# Nanobody variants against an RrF2 family regulator

The target is an RrF2 family transcriptional regulator from Alphaproteobacteria.

Target sequence: MSVDQSLGVAANALCVIAYCAPKPVSATFIAEQISLNPVVVRRTLAKLVTANLVKSTQGAHGGYVLARSATEISLQDVFSALSEKGIFARGNSVPKATCGDGEKISAIIADEFQKADAAFAASLEGILLADILKRAESH

Starting nanobody, numbered sequentially along the chain: DVQLVESGGGLVQPGGSLRLSCAASESTIRKNMMAWYRQGPGEQRELVAVITRTGFALYADSVKGRFTISRDNAKNMVYLLMSNLRPEDTAVYYCNRLRRGPWGQGTQVTVSS

Folding the sequences together gives this model.
């Protein structure tokens, strides 16, 4: 699953957790609410726990709760939890240039991707989990 | 290598200027896009400016034309030049990588007559 698909899954899972707060919710419940396989949801939740966006609790009444207020979680926080790199993943290899300026061309492309990634990150910083939930209520 | 030290804040009158500095490790500054954030009283931390490794800059709408972010890779520094300051610019200012690590203490900027 690509990082852009993972962002959608993570954002929706977080919204389910936040809507049910302070009651913990299971990965199975979340998967039902967003119509995905629980294995996919658990993998995503593990990344969110590592990033301290959610906490997991054990036991019969266990589940997931937010680790921070929904007013303190941006979509950029979510994206950063899913990838240490920008949206243009490191899968772009530097060409082994044997004709002309292949290394210069690759560097120029990387620079343009960096500009696009900065604009993407700035847009996500402005989108708080709490605002998403509030807008849904104002339907 | 994510120890960030912000400095250069202070008390300034409206319309004044300040230059903030951010010192960090070579690997933090040279290898990353860097950003300034601010947090005003009772407000959430917000992104103010971003600078790419090669010097391209983006700004929040509220500071465009008044603030300039720059970097000096040789000195391992990032700067924020703030001009025409307004009372609403009052905040603790933080620098970090764009893909944020631990926060420093920040530097207080107060714009008051």
């Amino acid at each position: 699953m690509s990082v852009d698909q993972s962002l959608g899954v993570a954002a929706n899972a977080l919204c389910v957790i936040a809507y049910c707060a302070p009651k913990p919710v299971s990965a199975t419940f979340i998967a039902e609410q967003i119509s995905l396989n629980p294995v996919v949801v658990r993998r995503t939740l593990a990344k969110l726990v590592t990033a301290n966006l959610v906490k997991s609790t054990q036991g019969a009444h266990g589940g997931y709760v937010l680790a921070r207020s929904a007013t303190e979680i941006s979509l950029q926080d979510v994206f950063s939890a899913l990838s240490e790199k920008g949206i243009f993943a490191r899968g772009n290899s530097v060409p082994k240039a044997t004709c002309g300026d292949g290394e210069k061309i690759s560097a120029i492309i990387a620079d343009e991707f960096q500009k696009a990634d900065a604009a993407f990150a700035a847009s996500l910083e402005g989108i708080l989990l709490a605002d998403i939930l509030k807008r849904a209520e104002s339907h | 290598d994510v120890q960030l030290v912000e400095s250069g804040g202070g008390l300034v009158q409206p319309g004044g200027s300040l230059r903030l500095s951010c010192a960090a490790s070579e690997s933090t500054i040279r290898k990353n896009m860097m950003a300034w954030y601010r947090q005003g009283p009772g407000e959430q931390r917000e992104l103010v400016a971003v600078i790419t490794r090669t010097g391209f800059a983006l700004y929040a709408d509220s500071v465009k034309g008044r603030f300039t972010i720059s970097r000096d890779n040789a000195k391992n520094m990032v700067y924020l030049l703030m001009s025409n300051l307004r009372p609403e610019d009052t905040a603790v200012y933080y620098c970090n990588r764009l893909r944020r690590g631990p926060w420093g203490q920040g530097t207080q900027v107060t714009v008051s007559s």

All structures and binding effects described here are computed predictions, not measurements.

## The CDR2 and CDR3 loops

Round 1 pairs R53L with F56E and is predicted to diminish binding. Binder Arg53 and Phe56 originally rest against target Gln114 and Lys115, respectively. The variant cannot be placed reliably, even though glutamate could in principle pair with that lysine.

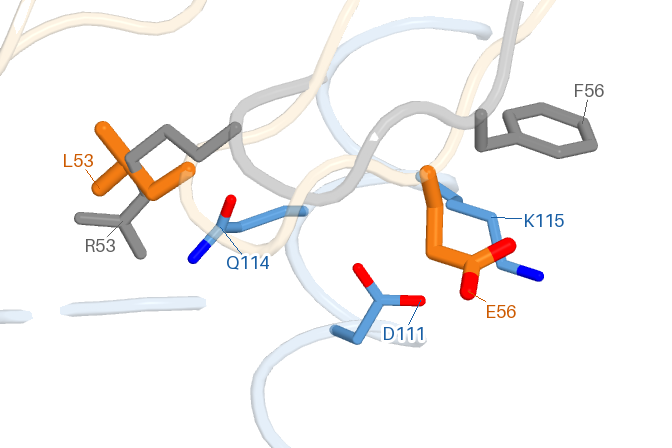
R53L and F56E near target Gln114 and Lys115, with old side chains gray, new ones orange and target residues blue. Throughout, dashed lines are the polar contacts of just the one model drawn; the description keeps to bonds found in a majority of the models.

In round 2, T52Q and R99E lower predicted binding. Binder Thr52 lies against target Gln114, and binder Arg99 against target Phe79. The new contacts are uncertain, but glutamate may be repelled by nearby acidic target residues.

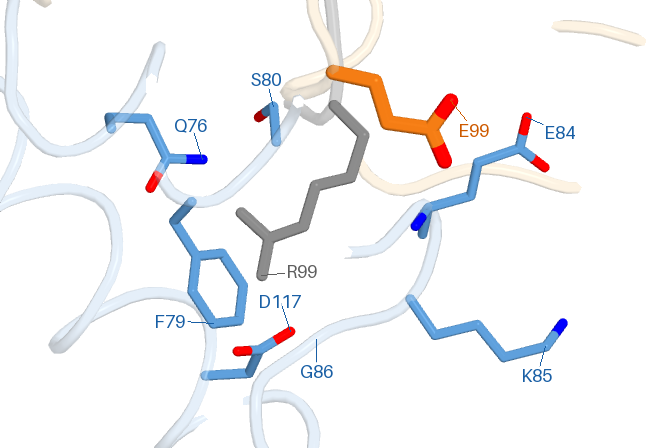
R99E overlaid on the earlier pose, near target Phe79 and Glu84.

Round 3, L58E with R99H, is expected to diminish binding. Binder Leu58 covers target Ala118 and Ala119, a nonpolar patch that probably suits a carboxylate poorly. No dependable arrangement emerges, and the histidine may share the blame.

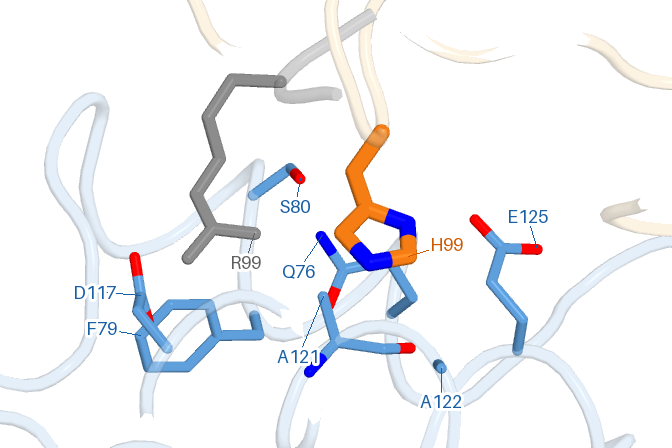
R99H overlaid on the earlier pose, near target Phe79 and Ser80.

V50L and F56L, in round 4, reduce modelled binding. Binder Val50 only grazes target Ala118, while binder Phe56 meets target Lys115. The variant's placement is unresolved, but both swaps stay hydrophobic, suggesting that shape matters.

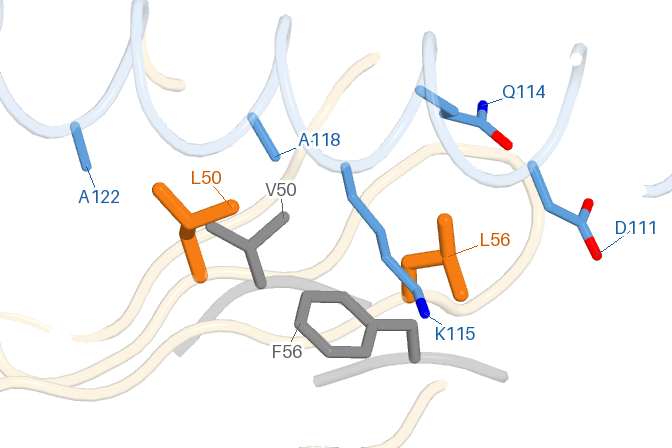
V50L and F56L near target Lys115 and Ala118.

Round 5 combines T54N with R100D, and predicted binding falls. Binder Thr54 hydrogen-bonds to target Asp111, and binder Arg100 forms salt bridges with target Asp77 and Glu125. Reversing that charge plausibly explains the lack of a reliable fit. The starting design remains the running best.

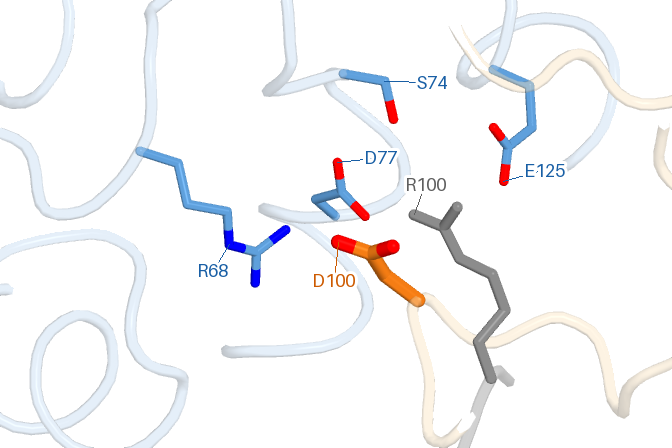
R100D overlaid on the earlier pose, near target Asp77 and Glu125.

## CDR1 alongside the other loops

In round 6, M33L and R53D are predicted to boost binding. Binder Leu33 keeps methionine's contacts with target Gln114 and Asp117 and adds Ala118. Binder Asp53 gives up arginine's packing against target Gln114 but retains the backbone hydrogen bond, which needs no particular side chain. Binder Gln44 also reaches target Thr71. Both swaps enter the running best, their separate effects unknown.

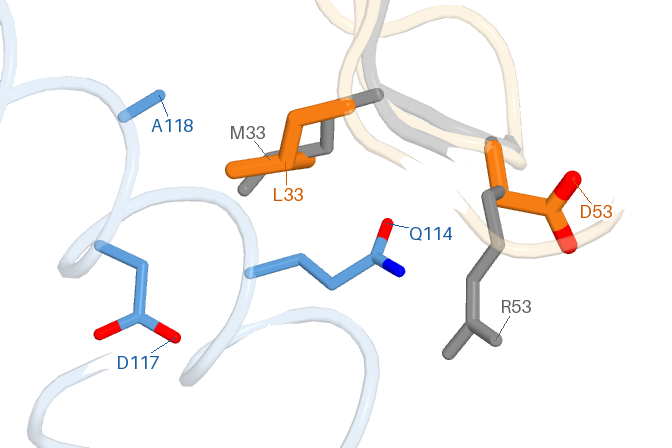
M33L and R53D with target Gln114, Asp117 and Ala118.

Round 7, T52Q with R99Y, sharply diminishes predicted binding. In the running best, binder Thr52 touches target Gln114 and Lys115, and binder Arg99 touches target Phe79 and Lys85. The variant has no trustworthy placement; glutamine may be too long, or the lost positive charge may matter.

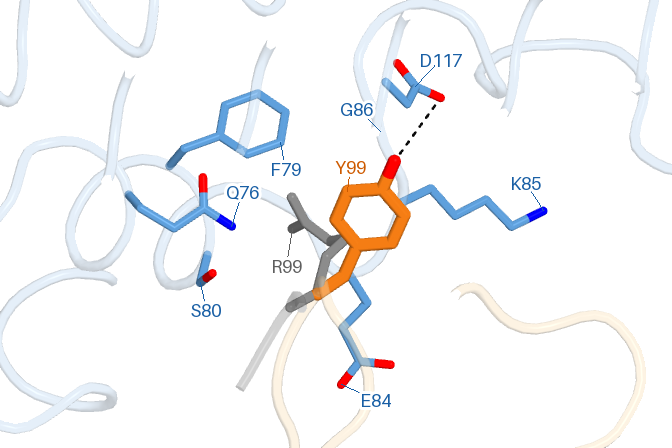
R99Y near target Phe79, Glu84 and Lys85.

With T54N and G101D, round 8 is predicted to boost binding greatly. Binder Asn54 hydrogen-bonds to target Asp111 as threonine does, and binder position 101 makes no lasting contact before or after, so local contacts do not explain the gain. Elsewhere, binder Val50 meets target Ala118, binder Arg99 meets target Gln76, and the backbone of binder Leu98 bonds to target Ser80. Both swaps are carried forward.

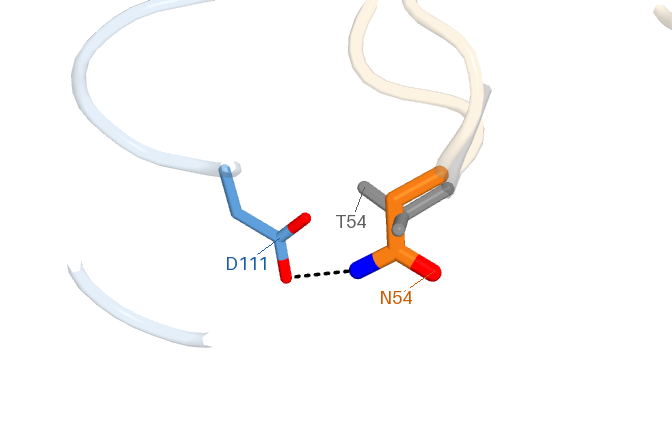
T54N beside target Asp111.

Round 9 introduces R99K and R100D, with a large predicted loss of binding. By now, binder Arg99 forms salt bridges with target Asp77 and Glu125 and a hydrogen bond with Ser74, while binder Arg100 bonds to the target backbone from Ser83 to Lys85. The new geometry is uncertain, but lysine offers fewer hydrogen-bond donors and aspartate's side chain offers none.

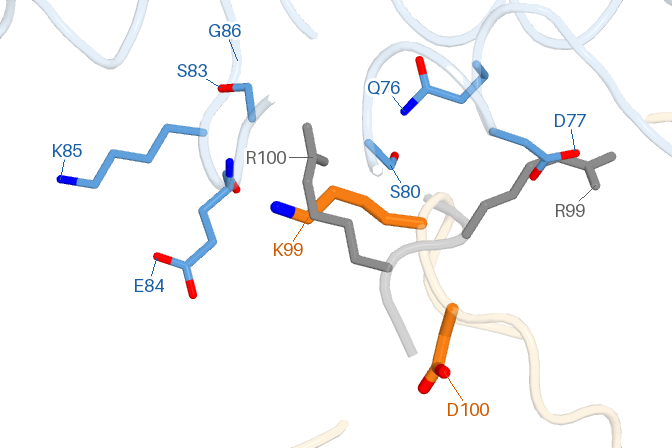
R99K and R100D near target Asp77, Ser83 and Glu84.

In round 10, L33M and F56Y boost computed binding. The restored binder Met33 touches target Asp117 and Ala118 but not Gln114. Binder Tyr56 keeps an aromatic ring against target Lys115 and also reaches Ala118. Binder Thr52 and Asn54 gain hydrogen bonds to target Gln114, perhaps outweighing the one binder Lys31 loses and some lost packing. The pair joins the running best.

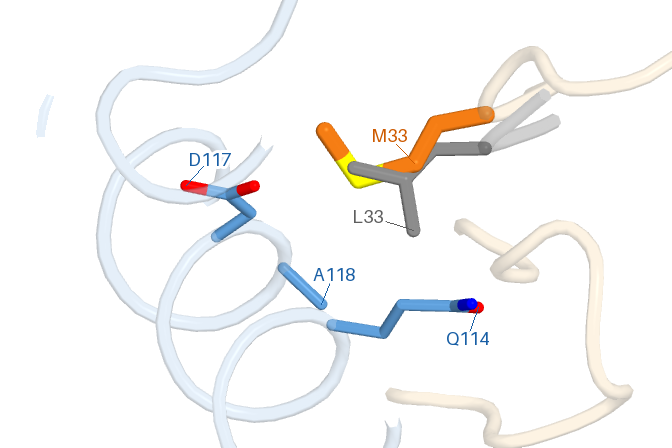
L33M with target Gln114, Asp117 and Ala118.

## CDR3 around target Ser80 and Glu84

Round 11, R97G with L98F, is expected to diminish binding substantially. Glycine removes the salt bridge from binder Arg97 to target Glu84 and may loosen the loop. Binder Phe98 keeps leucine's contacts with target Ser80 and Ala121 and adds Gln76 and Glu125, yet the broader contact does not rescue the pair.

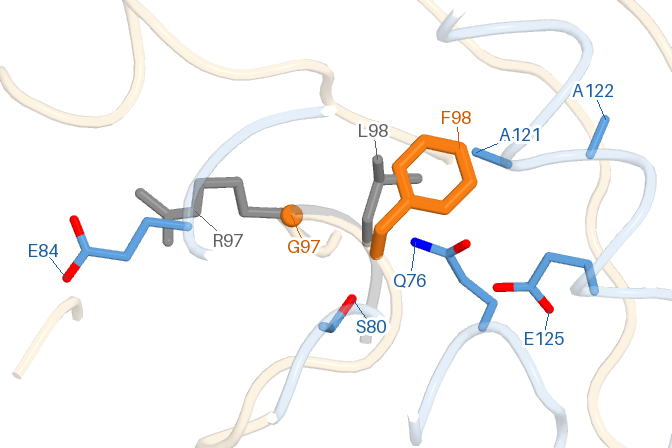
R97G and L98F with target Gln76, Glu84 and Ala121.

V50T and R100I, in round 12, cut predicted binding steeply. Binder Arg100 lies along target Ser80 and Glu84 and bonds to the Ser83 backbone, whereas isoleucine, lacking side-chain donors, merely brushes Ser80. Binder Thr50 makes no stable contact, and binder Arg97 loses its salt bridge.

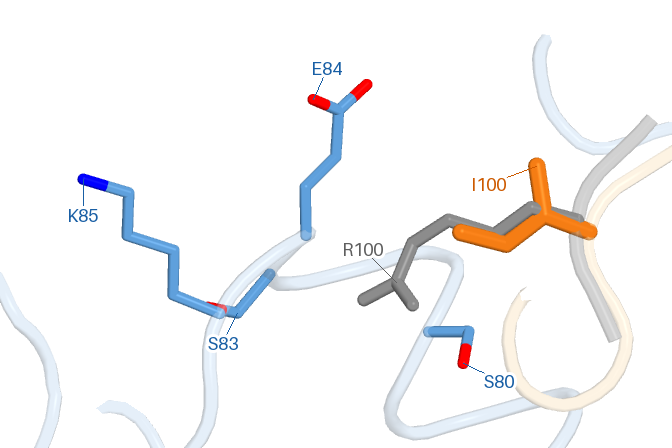
R100I with target Ser80, Ser83 and Glu84.

## CDR2 around target Asp111 and Gln114

Round 13 brings T52S and N54I, which diminish modelled binding. Binder Ser52 preserves threonine's contacts with target Gln114. Binder Ile54 touches target Asp111 and Gln114 without asparagine's hydrogen bonds to them, making it the likelier cause.

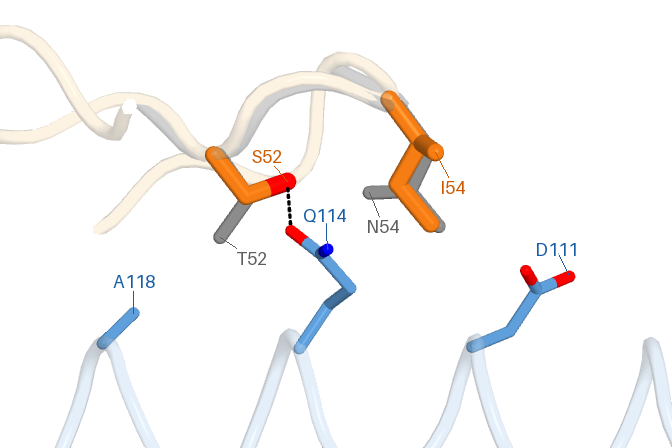
T52S and N54I with target Asp111 and Gln114.

In round 14, D53K and N54E are predicted to diminish binding greatly. Binder Lys53 keeps the backbone bond to target Gln114, but binder Glu54 scarcely reaches target Asp111 or Gln114, consistent with repulsion between carboxylates. Binder Thr52 also loses its hydrogen bond, and binder Tyr56 leaves target Ala118.

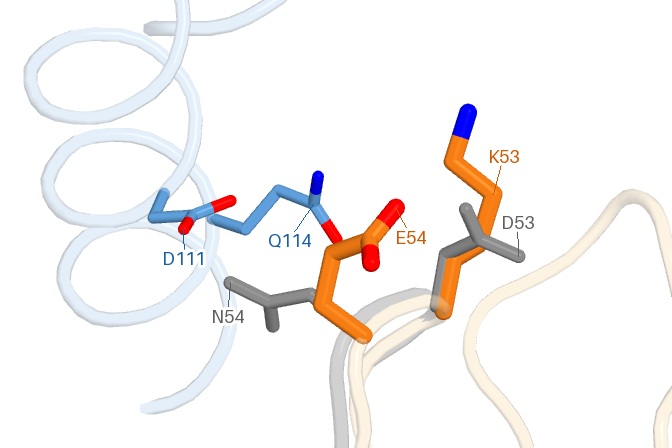
D53K and N54E with target Asp111 and Gln114.

## Contacts near target Glu84 and Ala118

Round 15 pairs V50W with R100T, and computed binding drops sharply. No reliable complex is found. Tryptophan may crowd the spot where binder Val50 skims target Ala118, and threonine is probably too short to reach the target Ser83 backbone.

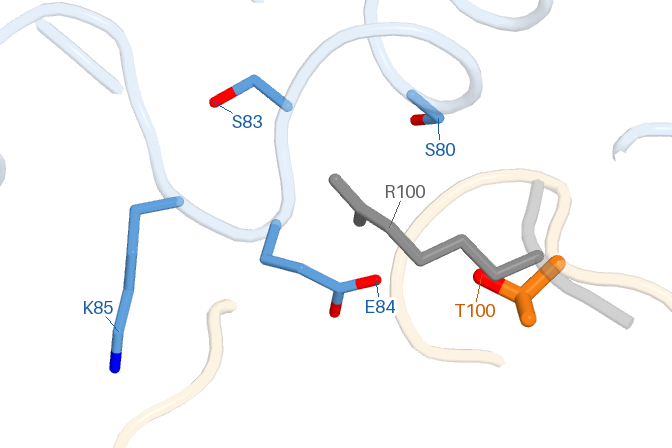
R100T overlaid on the earlier pose, near target Ser83 and Glu84.

N32G and R100N, in round 16, strongly diminish predicted binding. Binder Gly32 loses a marginal contact with target Glu84. Binder Asn100 bonds to target Arg68, Ser80 and the Asp77 backbone instead of Ser83. These new bonds apparently cannot offset the losses, which include the links from binder Arg97 and Arg99 to target Glu84 and Ser74, respectively.

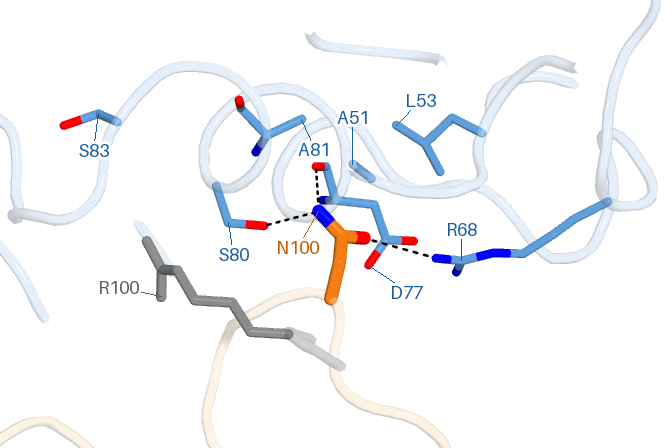
R100N with target Arg68, Asp77 and Ser80.

Round 17, T52Q with R97N, is expected to weaken binding severely. The swaps replace the binder threonine that bonds to target Gln114 and the binder arginine that pairs with target Glu84. As in the other variants carrying T52Q, the binder finds no well-defined position, although that swap is never tested alone.

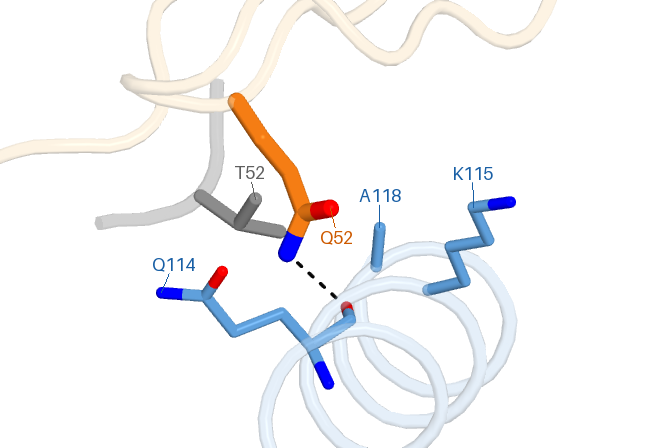
T52Q near target Gln114, Lys115 and Ala118.

In round 18, N32Q and V50F greatly diminish modelled binding. Binder Asn32 and Val50 make only faint contact with target Glu84 and Ala118, respectively, and the variant's placement is uncertain, so contacts explain little. Crowding is possible, since every enlargement at binder position 50 accompanies a loss.

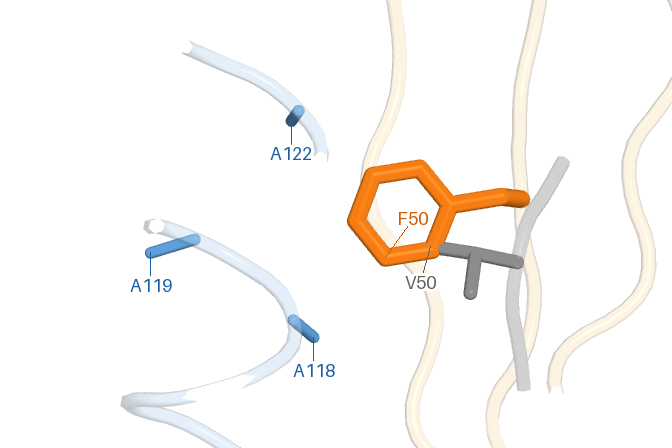
V50F near target Ala118, Ala119 and Ala122.

## The whole interface

The overall best design comes from round 10. It differs from the start by R53D, T54N, F56Y and G101D, and is predicted to bind far better.

Final sequence: DVQLVESGGGLVQPGGSLRLSCAASESTIRKNMMAWYRQGPGEQRELVAVITDNGYALYADSVKGRFTISRDNAKNMVYLLMSNLRPEDTAVYYCNRLRRDPWGQGTQVTVSS

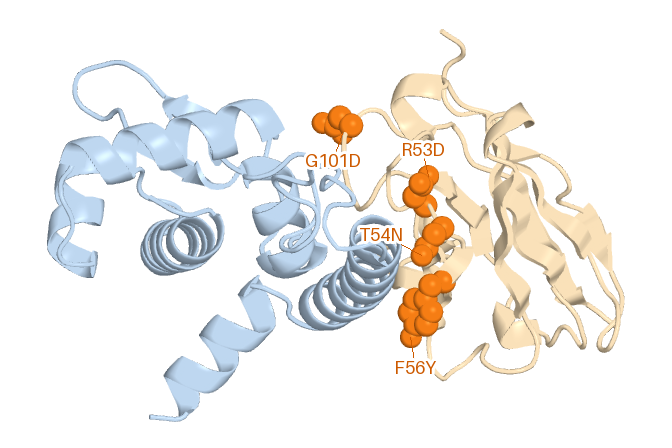
The final complex, with the target pale blue, the binder pale orange and side chains that differ from the start as orange spheres.

The predictions favor arginines at binder positions 97, 99 and 100. The first two pair with target Glu84, Asp77 and Glu125, and the third bonds to the target backbone at Ser83. Against target Asp111 and Gln114, they favor compact, neutral hydrogen-bonding residues, binder Thr52 and Asn54. The target's helical alanines at 118, 119, 121 and 122 suit hydrophobic or aromatic cover from binder Met33, Leu47, Tyr56, Leu58 and Leu98. Binder framework residues Tyr37 and Gln44 add hydrogen bonds to target Glu125 and Thr71. Binder Asp53 and Asp101 accompany gains without an evident side-chain role at the interface.

The predictions disfavor replacing the binder's CDR3 arginines, enlarging its positions 50 or 52, putting isoleucine at 54, or placing glutamate at 54, 56 or 58. Because the swaps come in pairs, each single-position preference remains an inference.